Researcher: The target is a DUF2087 domain-containing protein from Streptomycetaceae.

Target sequence: MSENAATGPRAVTALFPRGRLTAIPRKTARREQVLVHLSETLFERDRDYSEREVNEALLTVHDDFSALRRHLVIGGHLSRTRDGSSYRRGK

Starting nanobody: QVQLVESGGGLVQAGGSLRLSCAASGFTVSSNSLHWYRQAPGKEREWVAAILGSGSRTHYADSVKGRFTISRDNAKNTVYLQMNSLKPEDTAVYYCNVHIFLSPDDVESYWGQGTQVTVSS

Modelled complex:
Amino acid sequence: MSENAATGPRAVTALFPRGRLTAIPRKTARREQVLVHLSETLFERDRDYSEREVNEALLTVHDDFSALRRHLVIGGHLSRTRDGSSYRRGK
Amino acid sequence: QVQLVESGGGLVQAGGSLRLSCAASGFTVSSNSLHWYRQAPGKEREWVAAILGSGSRTHYADSVKGRFTISRDNAKNTVYLQMNSLKPEDTAVYYCNVHIFLSPDDVESYWGQGTQVTVSS
């Protein structure tokens, strides 16, 4: 029984048919895998990003970049200043 | 006015190479993320590669990783897609695409007219 062998980057990329995320996963564990993957592939550590730069990067993989951004912040993968003027990798 | 014009498509044998160009006007390629998409007959348009405006990071679809390289020449305001080790499955119309943010949440999307790539076996 190995239906959940999707623990590596290769397994999570199966969620990107035709190179884009079709839907944000509803299951928390699968969604966390996506958020980790996006943070590692789209954002460098020790670098600040504006909200526009964050949205620009997320739009490459999904149309609802605002939802992805909210998940990334809530999950601690990105941190932001109180006024939202600057984002960076959190973990 | 924003325009994207693709060129460099053509007929090539499997295993061959082509370089596509996307000449941009009305914005600068150095500060915006540009993408290549492709669409084969009877199929949905699929994303191929991106070069992000910030940090100049590149990202590729699994099907082309290691064979295709996206790059830009800021002096010519042009983005390139170098396609090596071409396969018949790469046959498609290739489109250049940019998303221009007017504000953090206000995005305009622009597409070129496409350039045909045909890979014969």

Modeller: All structures and binding effects discussed here are computed rather than measured.

Researcher: Numbering each chain sequentially, what does Arg57Lys+Phe101Tyr do to the binder?

Modeller: Predicted binding is much weaker. Arg57, in CDR2, hydrogen-bonds to the backbone of target Leu42 and rests against Glu44. Phe101, in CDR3, lies against target Arg52, Asn55, Glu56, Leu59 and Phe65. Lysine shortens one side chain and tyrosine adds a hydroxyl to the other, but the variant has no reliable pose and the two effects cannot be separated.

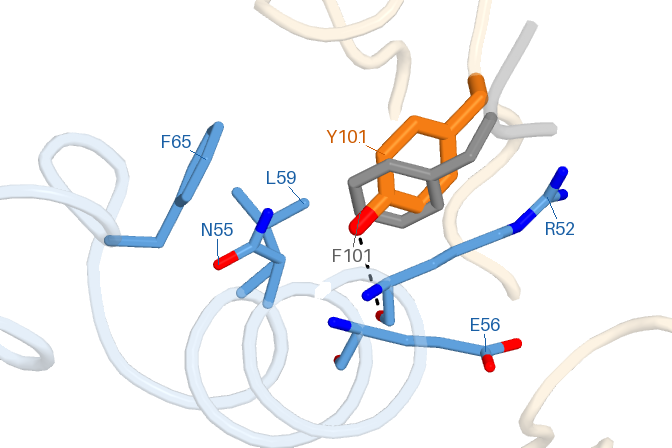
Phe101Tyr, with the old side chain gray, the new one orange, and target Arg52, Asn55, Glu56, Leu59 and Phe65 blue. Each close-up shows one of several predicted models, with close polar atoms joined by dashes; a bond that most other predictions lack is treated as absent in the text.

Researcher: What about Ser54Gly+Asp105Glu?

Modeller: The pair is predicted to be very harmful. Binder Ser54 only grazes target Arg47 and Glu53, and binder Asp105 grazes target Ser66. Such light contacts don't explain why the variant cannot be placed confidently.

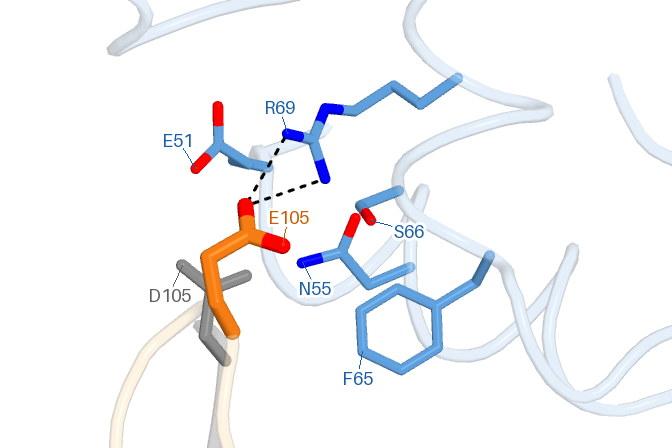
Asp105Glu near target Glu51, Ser66 and Arg69.

Researcher: And Phe101Gly?

Modeller: It is predicted to be severely damaging, with no dependable pose. Glycine removes a ring that touches five target residues, which suggests that this packing anchors CDR3.

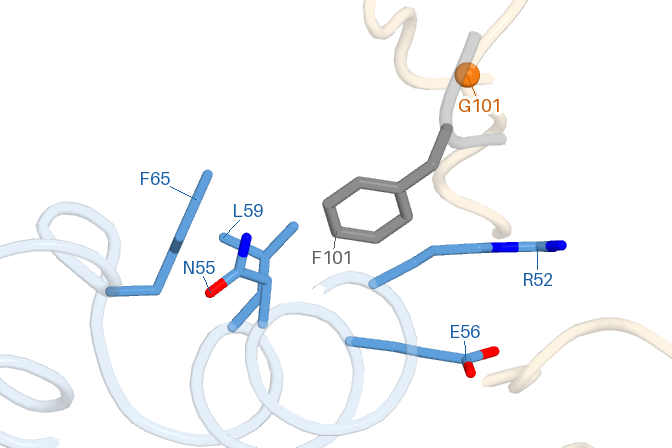
Phe101Gly laid onto the earlier pose, with target Arg52, Leu59 and Phe65.

Researcher: How does Arg57Met fare?

Modeller: It is inferior by the score, and its placement is uncertain. Methionine is long enough that it might still lie against target Glu44, but it cannot donate arginine's hydrogen bond to the Leu42 backbone.

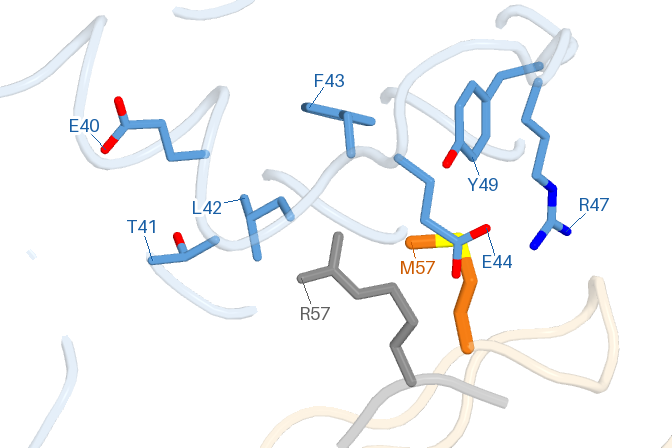
Arg57Met beside target Leu42, Glu44 and Tyr49.

Researcher: And Arg57Asn?

Modeller: Predicted binding is far weaker, again without a convincing pose. Asparagine can donate hydrogen bonds but probably falls short of target Leu42. Taken with methionine, this suggests that the position needs both reach and a donor.

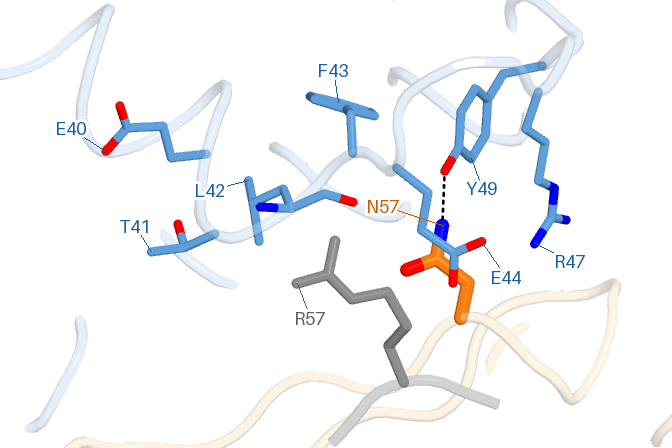
Arg57Asn beside target Leu42, Glu44 and Tyr49.

Researcher: What happens with Gly55Arg?

Modeller: It is predicted to be beneficial and enters the parent sequence. This CDR2 glycine only brushes target Arg47. Arginine lies against target Glu53, forms a salt bridge with it and hydrogen-bonds to the Asp48 backbone, apparently outweighing the like charge of nearby Arg47. Elsewhere, binder Leu52 gains packing with target Glu56 as binder Ser33 loses it, and binder Asp105 gains a hydrogen bond to target Ser66 and a salt bridge with Arg69.

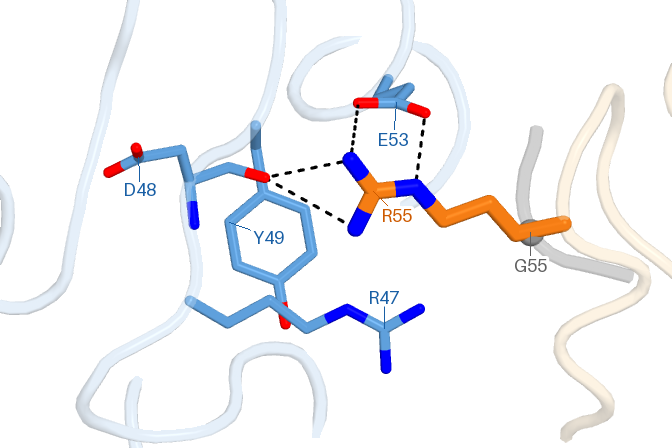
Gly55Arg, with the old binder laid onto the new pose, near target Arg47, Asp48 and Glu53.

Researcher: What does Arg55Tyr do there?

Modeller: It is predicted to be strongly deleterious, leaving no trustworthy pose. Tyrosine avoids the like charge of target Arg47 but cannot form the Glu53 salt bridge. It also falls below the original glycine, so its rigid ring may fit poorly.

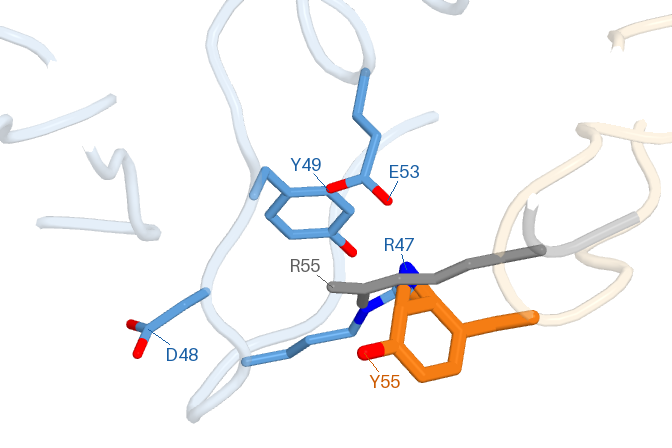
Arg55Tyr near target Arg47, Asp48 and Glu53.

Researcher: How about Leu52Ile?

Modeller: The variant is far inferior by the score and cannot be placed reliably. Leu52, in CDR2, sits against Glu56 and Ala57 on a target helix. Isoleucine is similarly hydrophobic but branches closer to the backbone, so shape probably matters.

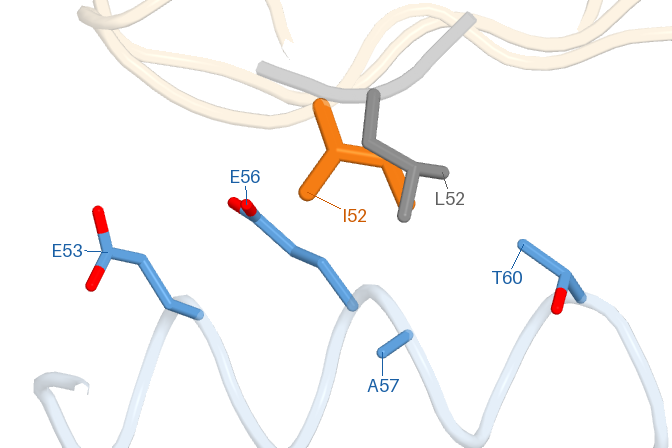
Leu52Ile with target Glu56 and Ala57.

Researcher: And Ser33Asn+Pro104Trp?

Modeller: Together they are predicted to be highly damaging, and the pose is uncertain. Ser33, in CDR1, now just skims target Glu56. Pro104, in CDR3, touches target Glu51 and makes a backbone hydrogen bond to Asn55. Added bulk at either site, or losing proline's rigidity, could be responsible.

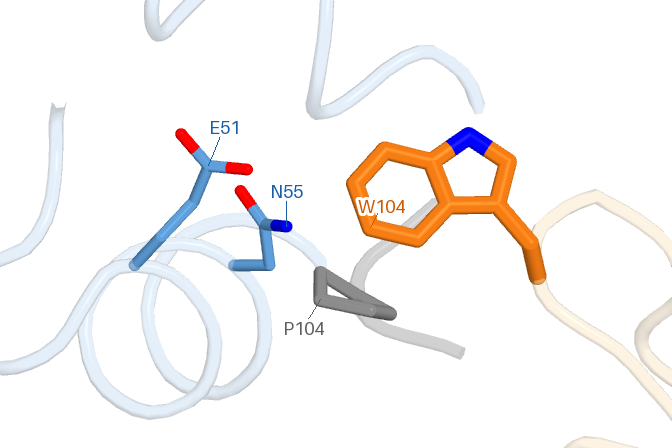
Pro104Trp laid onto the earlier pose, with target Glu51 and Asn55.

Researcher: What comes of Asp105Asn+Val107Thr?

Modeller: Predicted binding is stronger, and both CDR3 mutations join the parent sequence. Binder Asp105 bonds with target Ser66 and Arg69 but sits near negatively charged Glu51. Asparagine trades those bonds for a hydrogen bond to Arg69 and removes the like charge. Threonine keeps valine's contact with target Phe65, while binder Pro104 stops packing against target Glu51. Relief of repulsion is plausible, though neither mutation is tested alone.

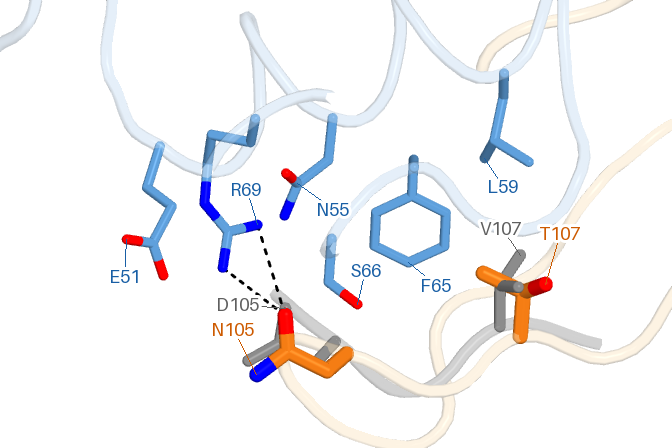
Asp105Asn+Val107Thr with target Glu51, Phe65, Ser66 and Arg69.

Researcher: What about Phe101Leu+Pro104Ala?

Modeller: This pair is predicted to be very harmful, with no credible pose. Leucine offers less surface than phenylalanine to the patch around target Leu59 and Phe65. Alanine may loosen the backbone that bonds to target Asn55. Either could account for the drop.

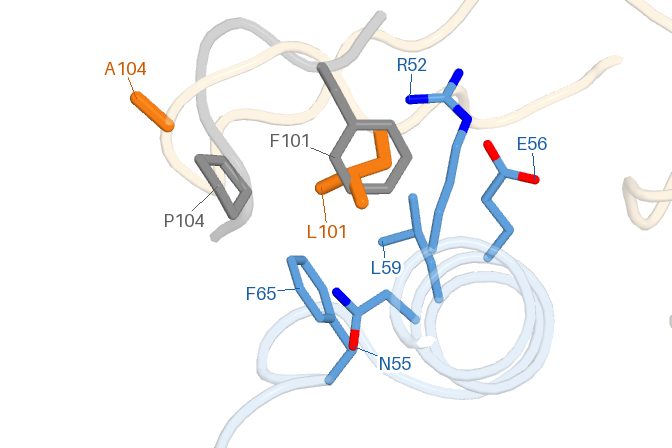
Phe101Leu+Pro104Ala with target Asn55, Leu59 and Phe65.

Researcher: And Ser33His alone?

Modeller: Predicted binding is much weaker, and the placement is doubtful. Serine hardly touches target Glu56, so crowding by the larger ring seems a likelier cause than a lost contact.

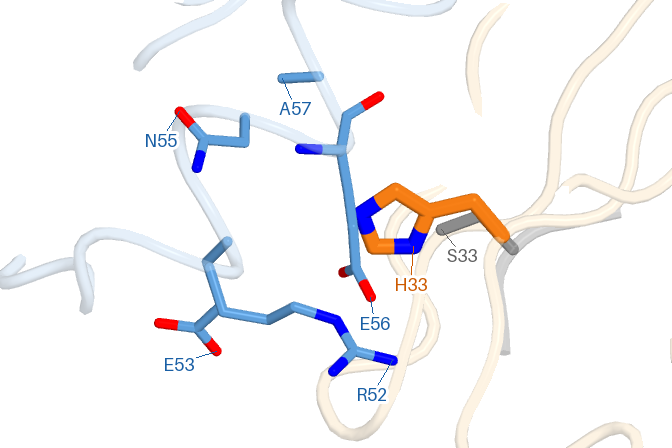
Ser33His laid onto the earlier pose, near target Arg52 and Glu56.

Researcher: How does Leu52Ile do in the current parent sequence?

Modeller: It is again predicted to be strongly deleterious, without a reliable pose. Leucine still rests on target Glu56 and Ala57, and the same result in a second background supports a need for its shape.

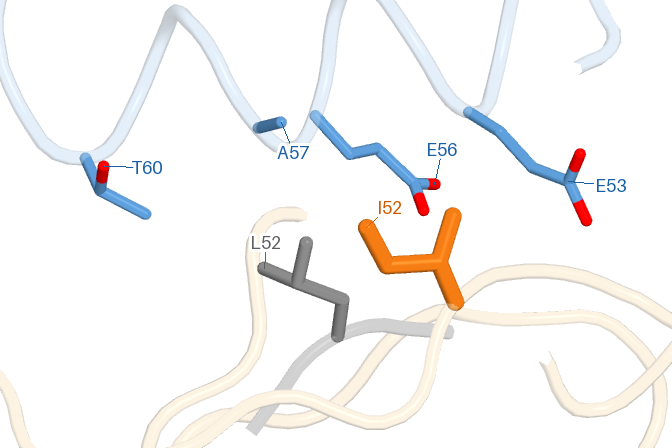
Leu52Ile with target Glu53, Glu56, Ala57 and Thr60.

Researcher: What does the round with Ser33Phe+Asp106Asn give?

Modeller: By the score it is far inferior, and no clear pose emerges. Binder Ser33 and Asp106 only graze target Glu56 and Phe65, respectively. Every larger residue tried at position 33 accompanies a steep drop, consistent with limited room, although only histidine is tested alone.

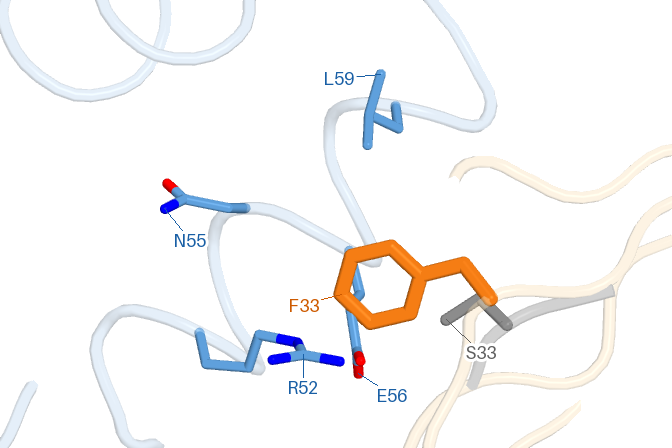
Ser33Phe laid onto the earlier pose, near target Arg52, Asn55 and Glu56.

Researcher: And Ser31Asn+Ser54Arg?

Modeller: They are predicted to be severely damaging together. Ser31, in CDR1, makes a backbone hydrogen bond to target Arg52, while binder Ser54 brushes target Glu53. Arginine might seem suited to that glutamate, yet neither new residue holds a steady contact. The binder shifts, and its Asn105 loses the hydrogen bond to target Arg69. Which mutation drives the shift is unclear.

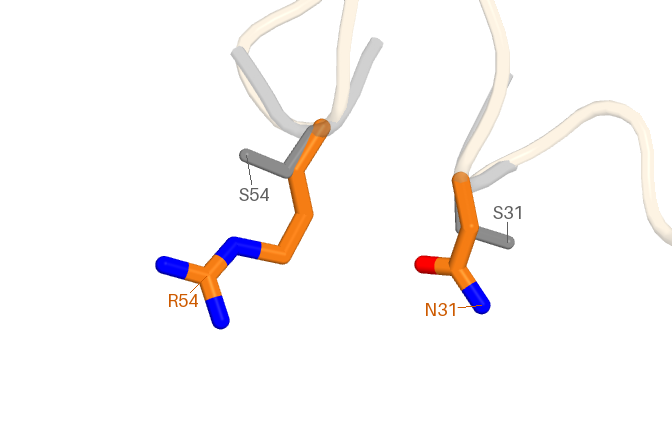
Ser31Asn+Ser54Arg, with the old binder laid onto the new pose and no target residue close enough to draw.

Researcher: What happens with His59Phe?

Modeller: It is predicted to be helpful and is kept. His59, in CDR2, lies against target Leu42. Phenylalanine retains that contact and adds target Thr60. A nonpolar ring probably suits the leucine and the threonine's methyl group better than polar histidine does.

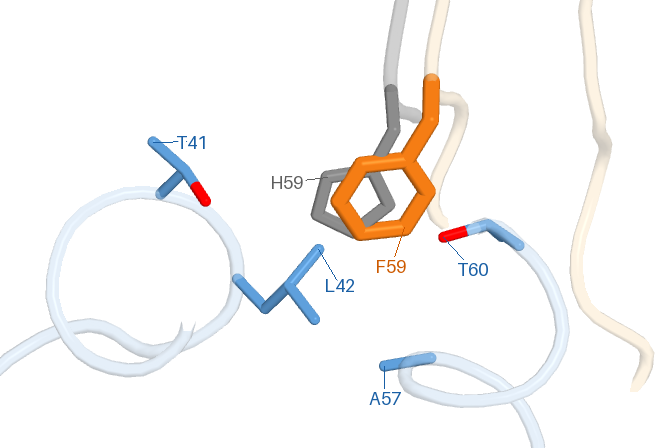
His59Phe with target Thr41, Leu42, Ala57 and Thr60.

Researcher: Which design is best overall?

Modeller: The one carrying Gly55Arg+His59Phe+Asp105Asn+Val107Thr, which is far superior to the start by the score and has a confidently predicted interface.

Final sequence: QVQLVESGGGLVQAGGSLRLSCAASGFTVSSNSLHWYRQAPGKEREWVAAILGSRSRTFYADSVKGRFTISRDNAKNTVYLQMNSLKPEDTAVYYCNVHIFLSPNDTESYWGQGTQVTVSS

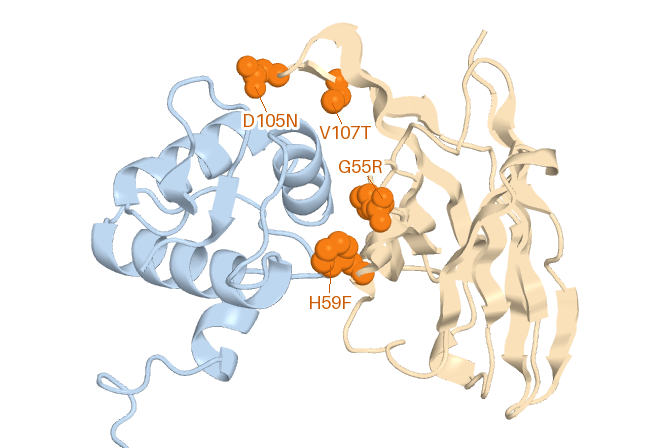
The final complex, with the target pale blue, the binder pale orange and side chains that differ from the start as orange spheres.

Researcher: What does this target want from a binder?

Modeller: The predictions favor closely fitted hydrophobic side chains against its helices: binder Phe101 on the patch around target Leu59 and Phe65, binder Leu52 on target Glu56 and Ala57, and binder Phe59 on target Leu42 and Thr60.

Around these, they favor a long hydrogen-bond donor, binder Arg57, reaching the target's Leu42 backbone. Arginine is also preferred at binder position 55, although its salt bridge to target Glu53 is absent from the final model, so the reason is uncertain. In CDR3, neutral, polar Asn105 and Thr107 are favored as a pair, facing target Arg69 and Phe65. Framework residues Tyr37, Glu44, Glu46 and Trp47 hold the target loop bearing Arg18 and Arg20, but no round tests them.

The predictions argue against enlarging binder Ser33, swapping Leu52 for isoleucine, putting tyrosine at 55, shortening Arg57 or removing the Phe101 ring. They also favor keeping binder Ser31, Ser54 and Pro104, all hydrogen-bonded to the target in the final model, though that evidence comes only from paired mutations.